Interviewer: The target is 6-carboxy-5,6,7,8-tetrahydropterin synthase: MFEITVEATFSSGHYLRNYHGKCENPHGHNYRVLVTLQGKELDESGLLLDFKLLKQVMRPVVNYLDHQMINDLKPFDEVNPSAENLARYFYQETSKQMLEMTNGRVSVKDCVMYETDTSMARYFE

The starting nanobody, numbered sequentially along its chain, is: QLQLVESGGGLVQAGGSMRLSCAASRNVDIILMGWHRQAPGKQRELVANILASFTNYADSVKGRFTISRDNTKNTVYLQMNSLKVEDTAVYYCAALPFFDRSLYWGQGTQVTVSS

This is the structural model for those sequences.
């Protein structure tokens, strides 16, 4: 089994609805997201997937969230944009692209969302 | 909604060439686009796909088929060279936009390769 990971960053604001504390007030983070792919077979070039290609798959999701109040974006107008839910969002959006693109040879293993340098959430299925 | 319309299919002799076109109802630059085919009695299979500058091909068509995109026309092409009788199938254009739940499909175009 092979794995690869690519990191991206974005900066956004959010607040957590029904949280009794400072996080209920709008605030910002410099997010760092890591997407880890897995698969049993390499391509003809000896790659699981080109890192540039994974970056291209991540880019629309990063651009959607970057420099936004995430609570104003679907589905986060109804779902709290916690690190956990952001990790799941990246996982789901990139998984469908990866599975279709590679005809199931490559899948997403997990997504990690750092909300700060020392605080992260991991989503996997 | 994204709409896809295929064209360019028909009858061609083995060894010949044909180009399929898939016109999209909106910009497809950042959308995973592809071609699938379904031969009689078989399951639909991936032929090729494209995202930005990256392409992927089924082993059975590598070196013979080329997928490309013209973003000014919102159109994806499949250039098919050195056609074989086993390439006979209905060819479907497919798209997988971000933030959508499933593939969008065209209605398909028949390609028939005669010996």
């Amino acid at each position: 089994m092979f794995e690869i990971t690519v990191e991206a960053t974005f900066s956004s604001g959010h607040y957590l609805r029904n949280y009794h504390g400072k996080c209920e007030n709008p605030h910002g983070h410099n997010y760092r997201v890591l997407v880890t792919l897995q698969g049993k077979e390499l391509d003809e070039s000896g790659l699981l997937l080109d890192f540039k290609l994974l970056k291209q798959v991540m880019r629309p999701v990063v651009n959607y969230l970057d420099h936004q109040m995430i609570n104003d974006l679907k589905p986060f107008d109804e779902v709290n944009p916690s690190a956990e839910n952001l990790a799941r969002y990246f996982y789901q959006e990139t998984s469908k692209q990866m599975l279709e693109m590679t005809n199931g040879r490559v899948s997403v293993k997990d997504c990690v969302m750092y909300e700060t340098d020392t605080s992260m959430a991991r989503y996997f299925e | 909604q994204l709409q896809l319309v295929e064209s360019g299919g028909g009858l061609v002799q083995a060894g010949g060439s044909m180009r399929l076109s898939c016109a999209a109802s909106r910009n497809v630059d950042i959308i995973l686009m592809g071609w699938h085919r379904q031969a009689p009695g078989k399951q639909r299979e991936l032929v090729a796909n494209i995202l930005a500058s990256f392409t992927n091909y089924a082993d059975s068509v590598k070196g013979r088929f080329t997928i490309s995109r013209d973003n000014t026309k919102n159109t994806v092409y499949l250039q098919m060279n050195s056609l074989k009788v086993e390439d006979t199938a209905v060819y479907y254009c497919a798209a997988l936009p971000f933030f959508d739940r499933s593939l969008y499909w065209g209605q398909g175009t028949q390609v028939t390769v005669s010996s």

Designer: Every structure and binding effect discussed here is computed, not measured.

Interviewer: The first trial is F54Y/F99Y. What happens?

Designer: Predicted affinity is lower. The binder's Phe54, in CDR2, rests against target Asp50, Lys52 and Leu53. Its Phe99, in CDR3, meets target Val61, Tyr64, Tyr89 and Glu93. Each swap adds a hydroxyl, which may be costly to bury, but the variant has no reliable pose and neither swap can be blamed alone.

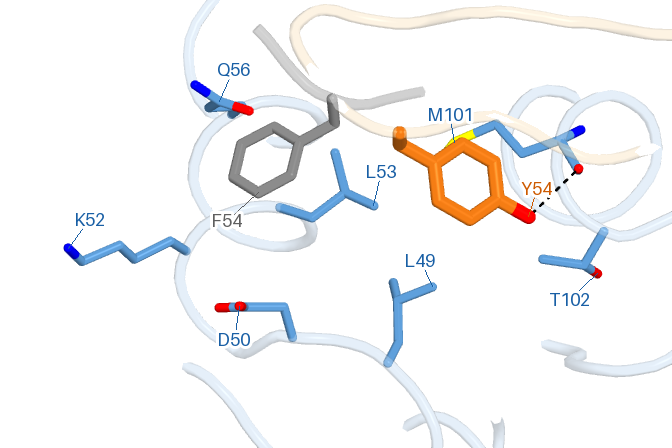
F54Y, with the old side chain gray, the new one orange and target residues blue, including Asp50, Lys52 and Leu53. Dashes in these pictures mark polar contacts in a single prediction; the text counts only contacts that most of the models share.

Interviewer: What about L51F, in CDR2?

Designer: It is predicted to be helpful and becomes the current lead. The binder's Leu51 touched only target Met101, whereas phenylalanine also reaches Gln56 and Val57. The larger ring probably covers more of this helical surface.

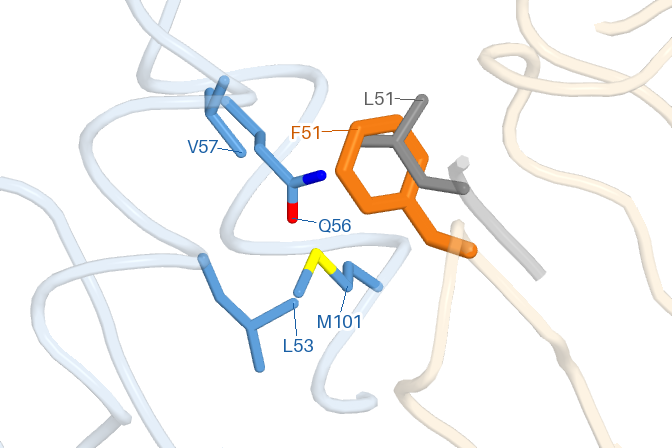
L51F beside target Leu53, Gln56, Val57 and Met101.

Interviewer: And L96N, in CDR3?

Designer: Predicted affinity is far lower. The binder's Leu96 lies against target Lys96, Gln97 and Glu100, and its backbone hydrogen-bonds to Gln97. Those polar residues have carbon-rich stems that a leucine can cover. Asparagine probably does that poorly, though the variant cannot be placed with confidence.

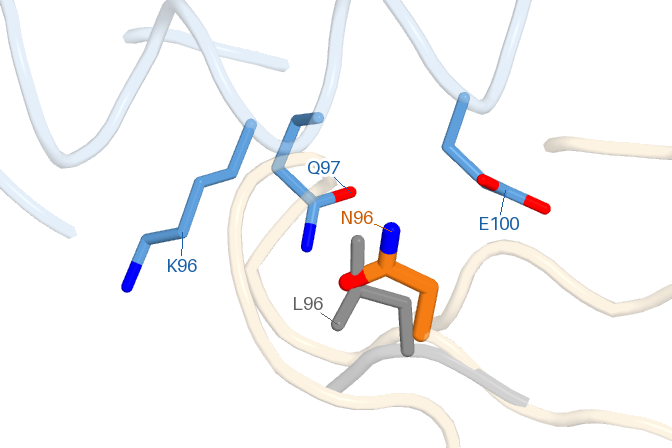
L96N overlaid on the earlier pose, with target Lys96, Gln97 and Glu100.

Interviewer: How does A52G/L103D fare?

Designer: The pair is predicted to be very harmful. The binder's Ala52, in CDR2, only grazed target Gln56, while its Leu103, in CDR3, leaned on target Glu100. Aspartate might repel that glutamate, and glycine might loosen CDR2. With two swaps and no dependable pose, the cause stays open.

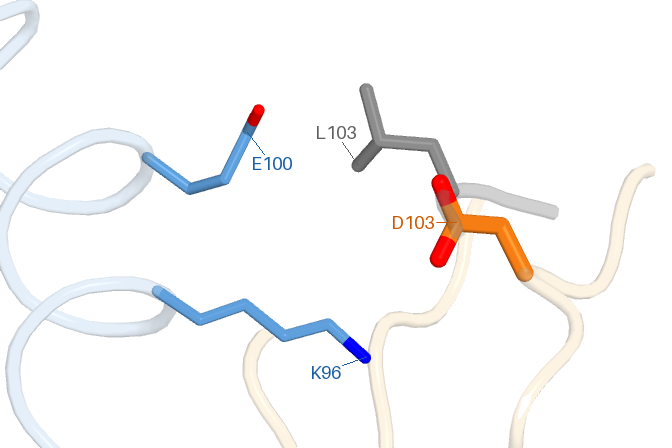
L103D near target Lys96 and Glu100.

Interviewer: What does F54P do?

Designer: It leaves predicted affinity far lower. In the current lead, Phe54 contacts target Leu53 and Met101. Proline removes the aromatic ring and restricts the backbone, so lost packing or a distorted loop could be responsible. The new pose is too uncertain to say which.

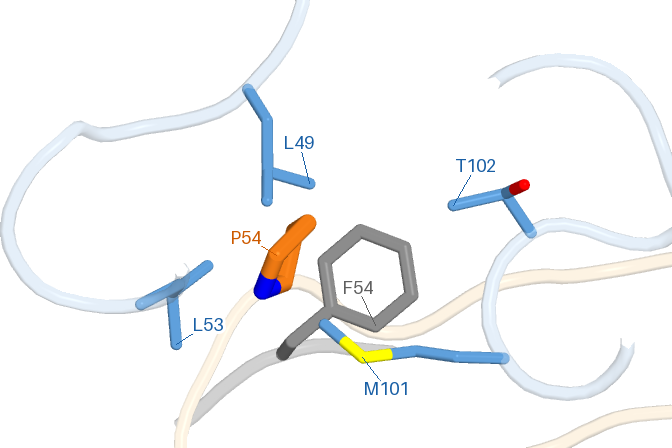
F54P overlaid on the earlier pose, with target Leu49, Leu53, Met101 and Thr102.

Interviewer: The next trial is L96Q/P97Y. How does it compare?

Designer: It is predicted to be strongly harmful, and no trustworthy pose emerges. The binder trades the leucine lying along target Lys96, Gln97 and Glu100 for a polar residue. Its Pro97 hardly touched target Gln97 but may have shaped CDR3, so either swap could matter.

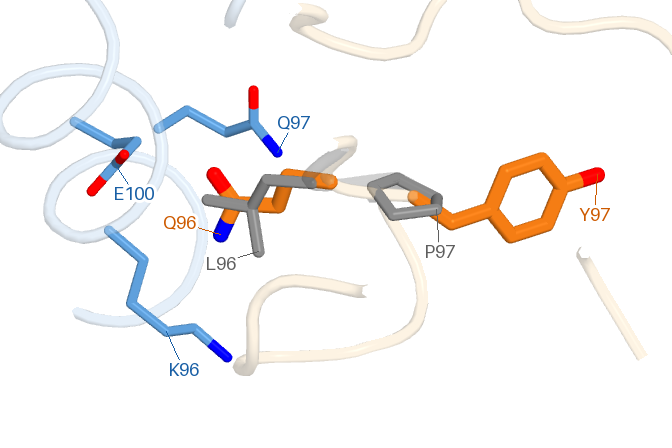
L96Q/P97Y overlaid on the earlier pose, with target Lys96, Gln97 and Glu100.

Interviewer: And L32I/F99Y?

Designer: Predicted affinity is much lower, with the pose unresolved. The binder's Leu32, in CDR1, sat against target Glu100 and Met101, and its Phe99 against target Val61, Tyr64 and Glu93. Isoleucine branches closer to the backbone and may fit differently. Both trials containing F99Y lose ground, which casts suspicion on the hydroxyl, but neither isolates it.

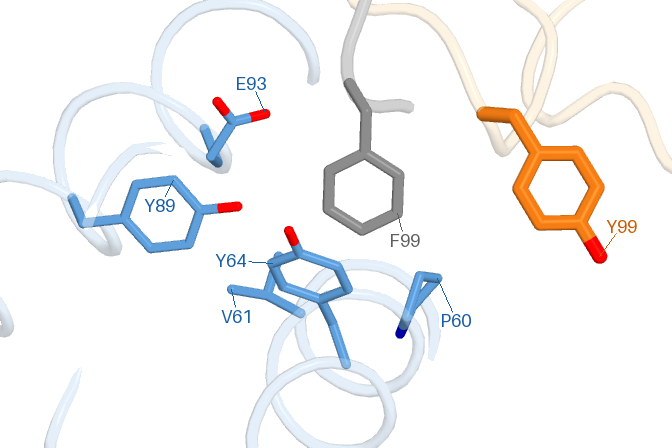
F99Y overlaid on the earlier pose, with target Val61, Tyr64, Tyr89 and Glu93.

Interviewer: What comes of N56F/D100E?

Designer: Predicted affinity is higher, so both swaps enter the current lead. In CDR2, the binder's Asn56 brushed target Met101, Thr102 and Asn103, and phenylalanine brushes just the first two. In CDR3, binder residue 100 keeps its backbone hydrogen bond to target Lys96. These contacts don't explain the gain, and this trial cannot divide the credit.

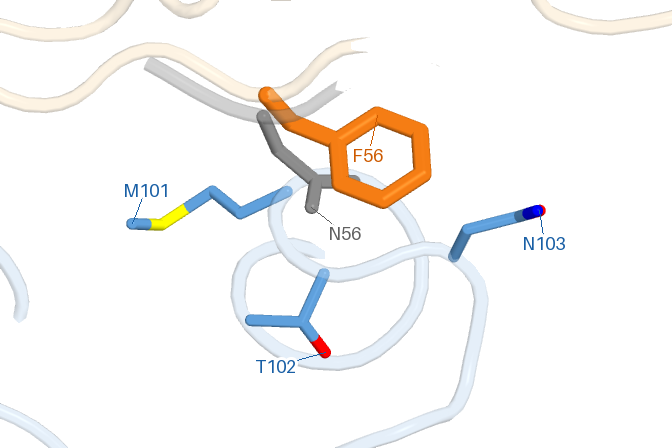
N56F beside target Met101, Thr102 and Asn103.

Interviewer: How about S53E, in CDR2?

Designer: This swap is predicted to be helpful and is carried forward. The binder's Ser53 had no lasting contact with the target, while glutamate forms a salt bridge with target Lys52. Its extra reach and negative charge plausibly account for the gain.

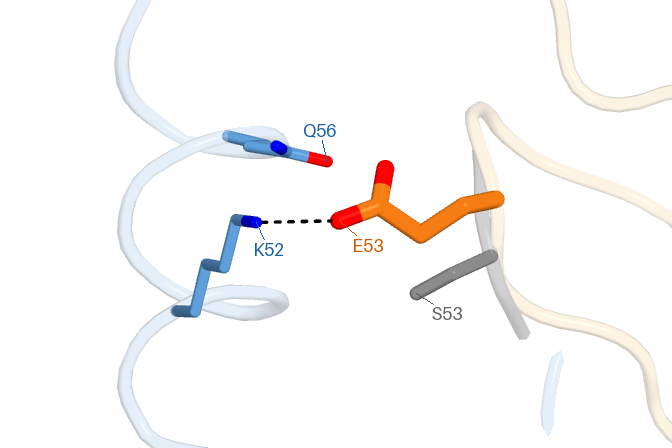
S53E with target Lys52 and Gln56.

Interviewer: What does L103M change?

Designer: Predicted affinity is about the same, so the current lead keeps leucine. Methionine rests on target Glu100 as leucine did, and one medium-sized nonpolar side chain seems to stand in for the other.

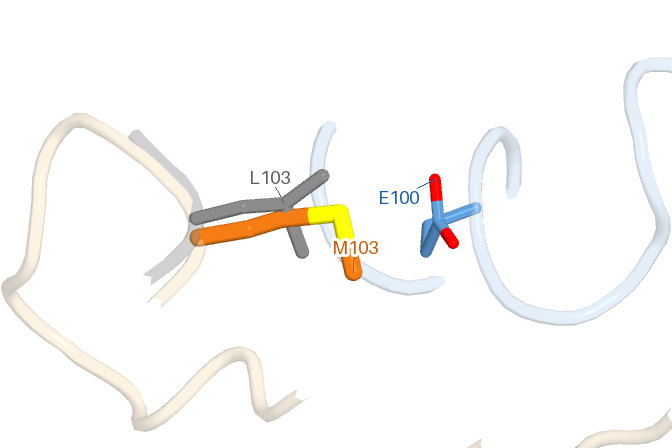
L103M beside target Glu100.

Interviewer: And E53H?

Designer: That is predicted to be very harmful. The salt bridge to target Lys52 disappears, and histidine finds no steady partner. The binder's Phe54 also leaves target Asp50 and Lys52 for Met101, its Phe56 picks up target Asn103, and its Asn49 loses a hydrogen bond to the backbone of target Met101. The glutamate may therefore help position CDR2 as a whole.

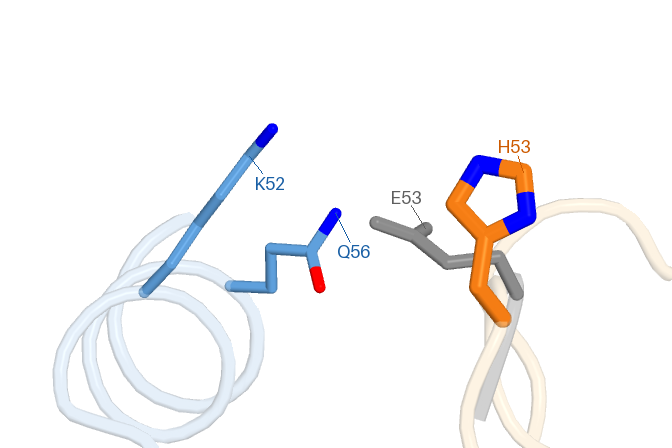
E53H with target Lys52 and Gln56.

Interviewer: What happens with L103R?

Designer: It is predicted to be harmless but no improvement, and leucine stays. Arginine keeps the packing against target Glu100 and adds a salt bridge to it. The cost of taking charged groups out of water may cancel the attraction, so a new salt bridge need not pay.

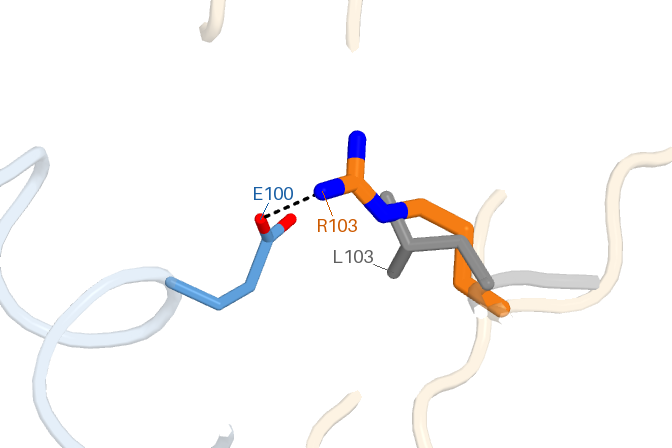
L103R beside target Glu100.

Interviewer: What about E100D, which restores the binder's aspartate?

Designer: Predicted affinity is essentially unchanged, and the current lead retains glutamate. Either residue hydrogen-bonds to target Lys96 through its backbone, so side-chain length seems to matter little. This suggests that N56F supplied the gain in the earlier pair.

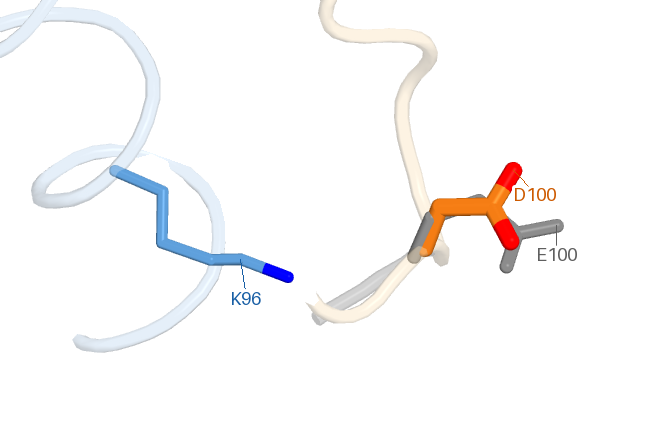
Binder swap E100D beside target Lys96.

Interviewer: How does L32N/F56K turn out?

Designer: Predicted affinity is far lower. The binder's Asn32 still touches target Met101 and hydrogen-bonds to Gln97, but gives up leucine's packing on target Glu100. In the current lead, Phe56 lies against target Leu53 and Met101, whereas lysine sits near target Arg105, a like charge.

Elsewhere, the binder's Asn49 loses its hydrogen bonds to the target backbone, and its Leu46 parts from target Asn103. New contacts, from binder Asn49 to target Met101 and binder Glu53 to target Gln56, apparently don't compensate. Repulsion and lost packing could both contribute.

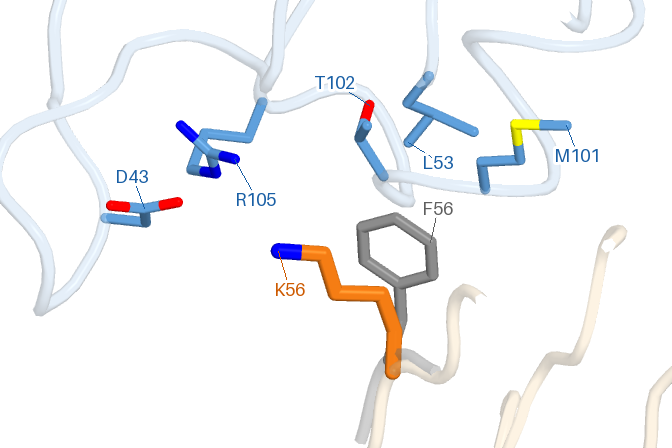
F56K among target Asp43, Leu53, Met101, Thr102 and Arg105.

Interviewer: And L32A by itself?

Designer: It is predicted to be severely harmful. Alanine is probably too short to reach target Glu100 and Met101 as leucine does. There is no reliable pose to confirm that, but this single swap shows the position is sensitive in its own right.

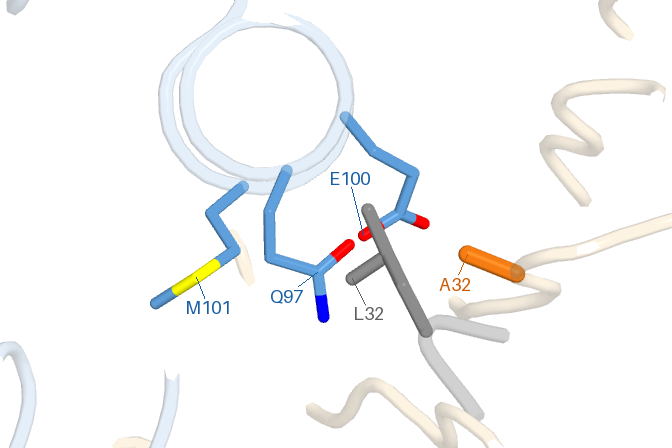
L32A near target Gln97, Glu100 and Met101.

Interviewer: What does L96W do?

Designer: Predicted affinity is lower, so the current lead stands. Tryptophan keeps the backbone hydrogen bond to target Gln97 and the contact with target Glu100, but loses leucine's packing on Lys96 and Gln97. Since asparagine fares worse still, the site seems to need both nonpolar character and the shape of leucine.

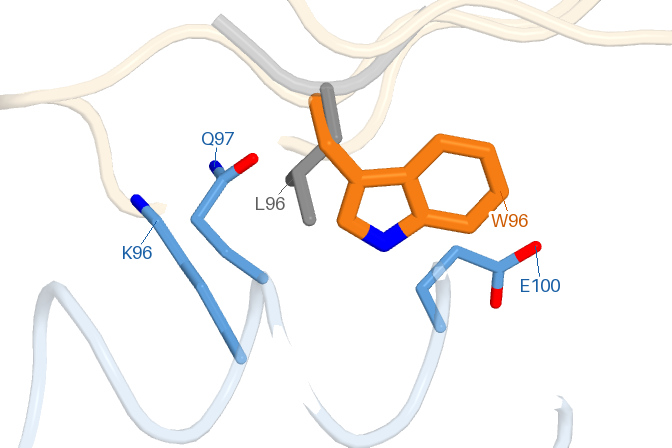
L96W with target Lys96, Gln97 and Glu100.

Interviewer: Which design ranks best overall?

Designer: The one carrying L51F/S53E/N56F/D100E. Its predicted affinity is far higher than the starting design's, and its interface is modelled with confidence. Its sequence is: QLQLVESGGGLVQAGGSMRLSCAASRNVDIILMGWHRQAPGKQRELVANIFAEFTFYADSVKGRFTISRDNTKNTVYLQMNSLKVEDTAVYYCAALPFFERSLYWGQGTQVTVSS

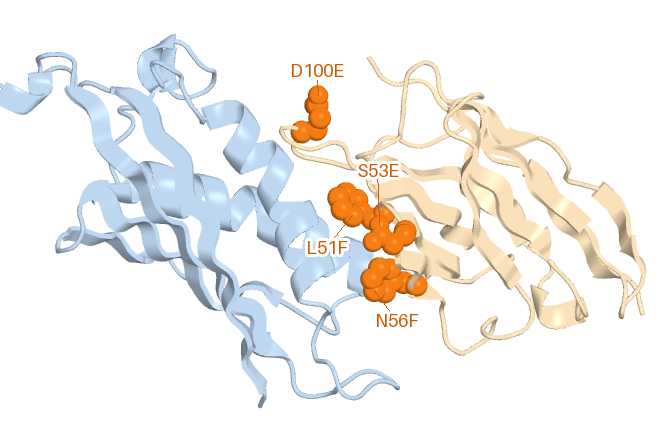
The final complex, with the target pale blue, the binder pale orange and the side chains of L51F/S53E/N56F/D100E as orange spheres.

Interviewer: So what does this target want from a binder?

Designer: The predictions favor nonpolar packing across a mostly helical surface. In CDR2, that means aromatic rings at 51, 54 and 56, around target Leu53 and Met101, plus a glutamate at 53 to pair with target Lys52. Leucines at binder positions 32 and 96 cover the target helix from Lys96 to Met101. The binder's Phe98, never varied here, joins its Phe99 around target Val61.

Hydrogen bonds add support, from binder His36 to target Glu100, from binder Asn49 to the target backbone, and from the CDR3 backbone to target Glu93, Lys96 and Gln97. Binder position 100 accepts either acidic residue, and 103 accepts leucine, methionine or arginine.

On the binder, the predictions argue against alanine at 32, histidine at 53, proline at 54, and asparagine or tryptophan at 96. Lysine at 56, tyrosine at 99 and aspartate at 103 also look risky, though they appear only in paired swaps.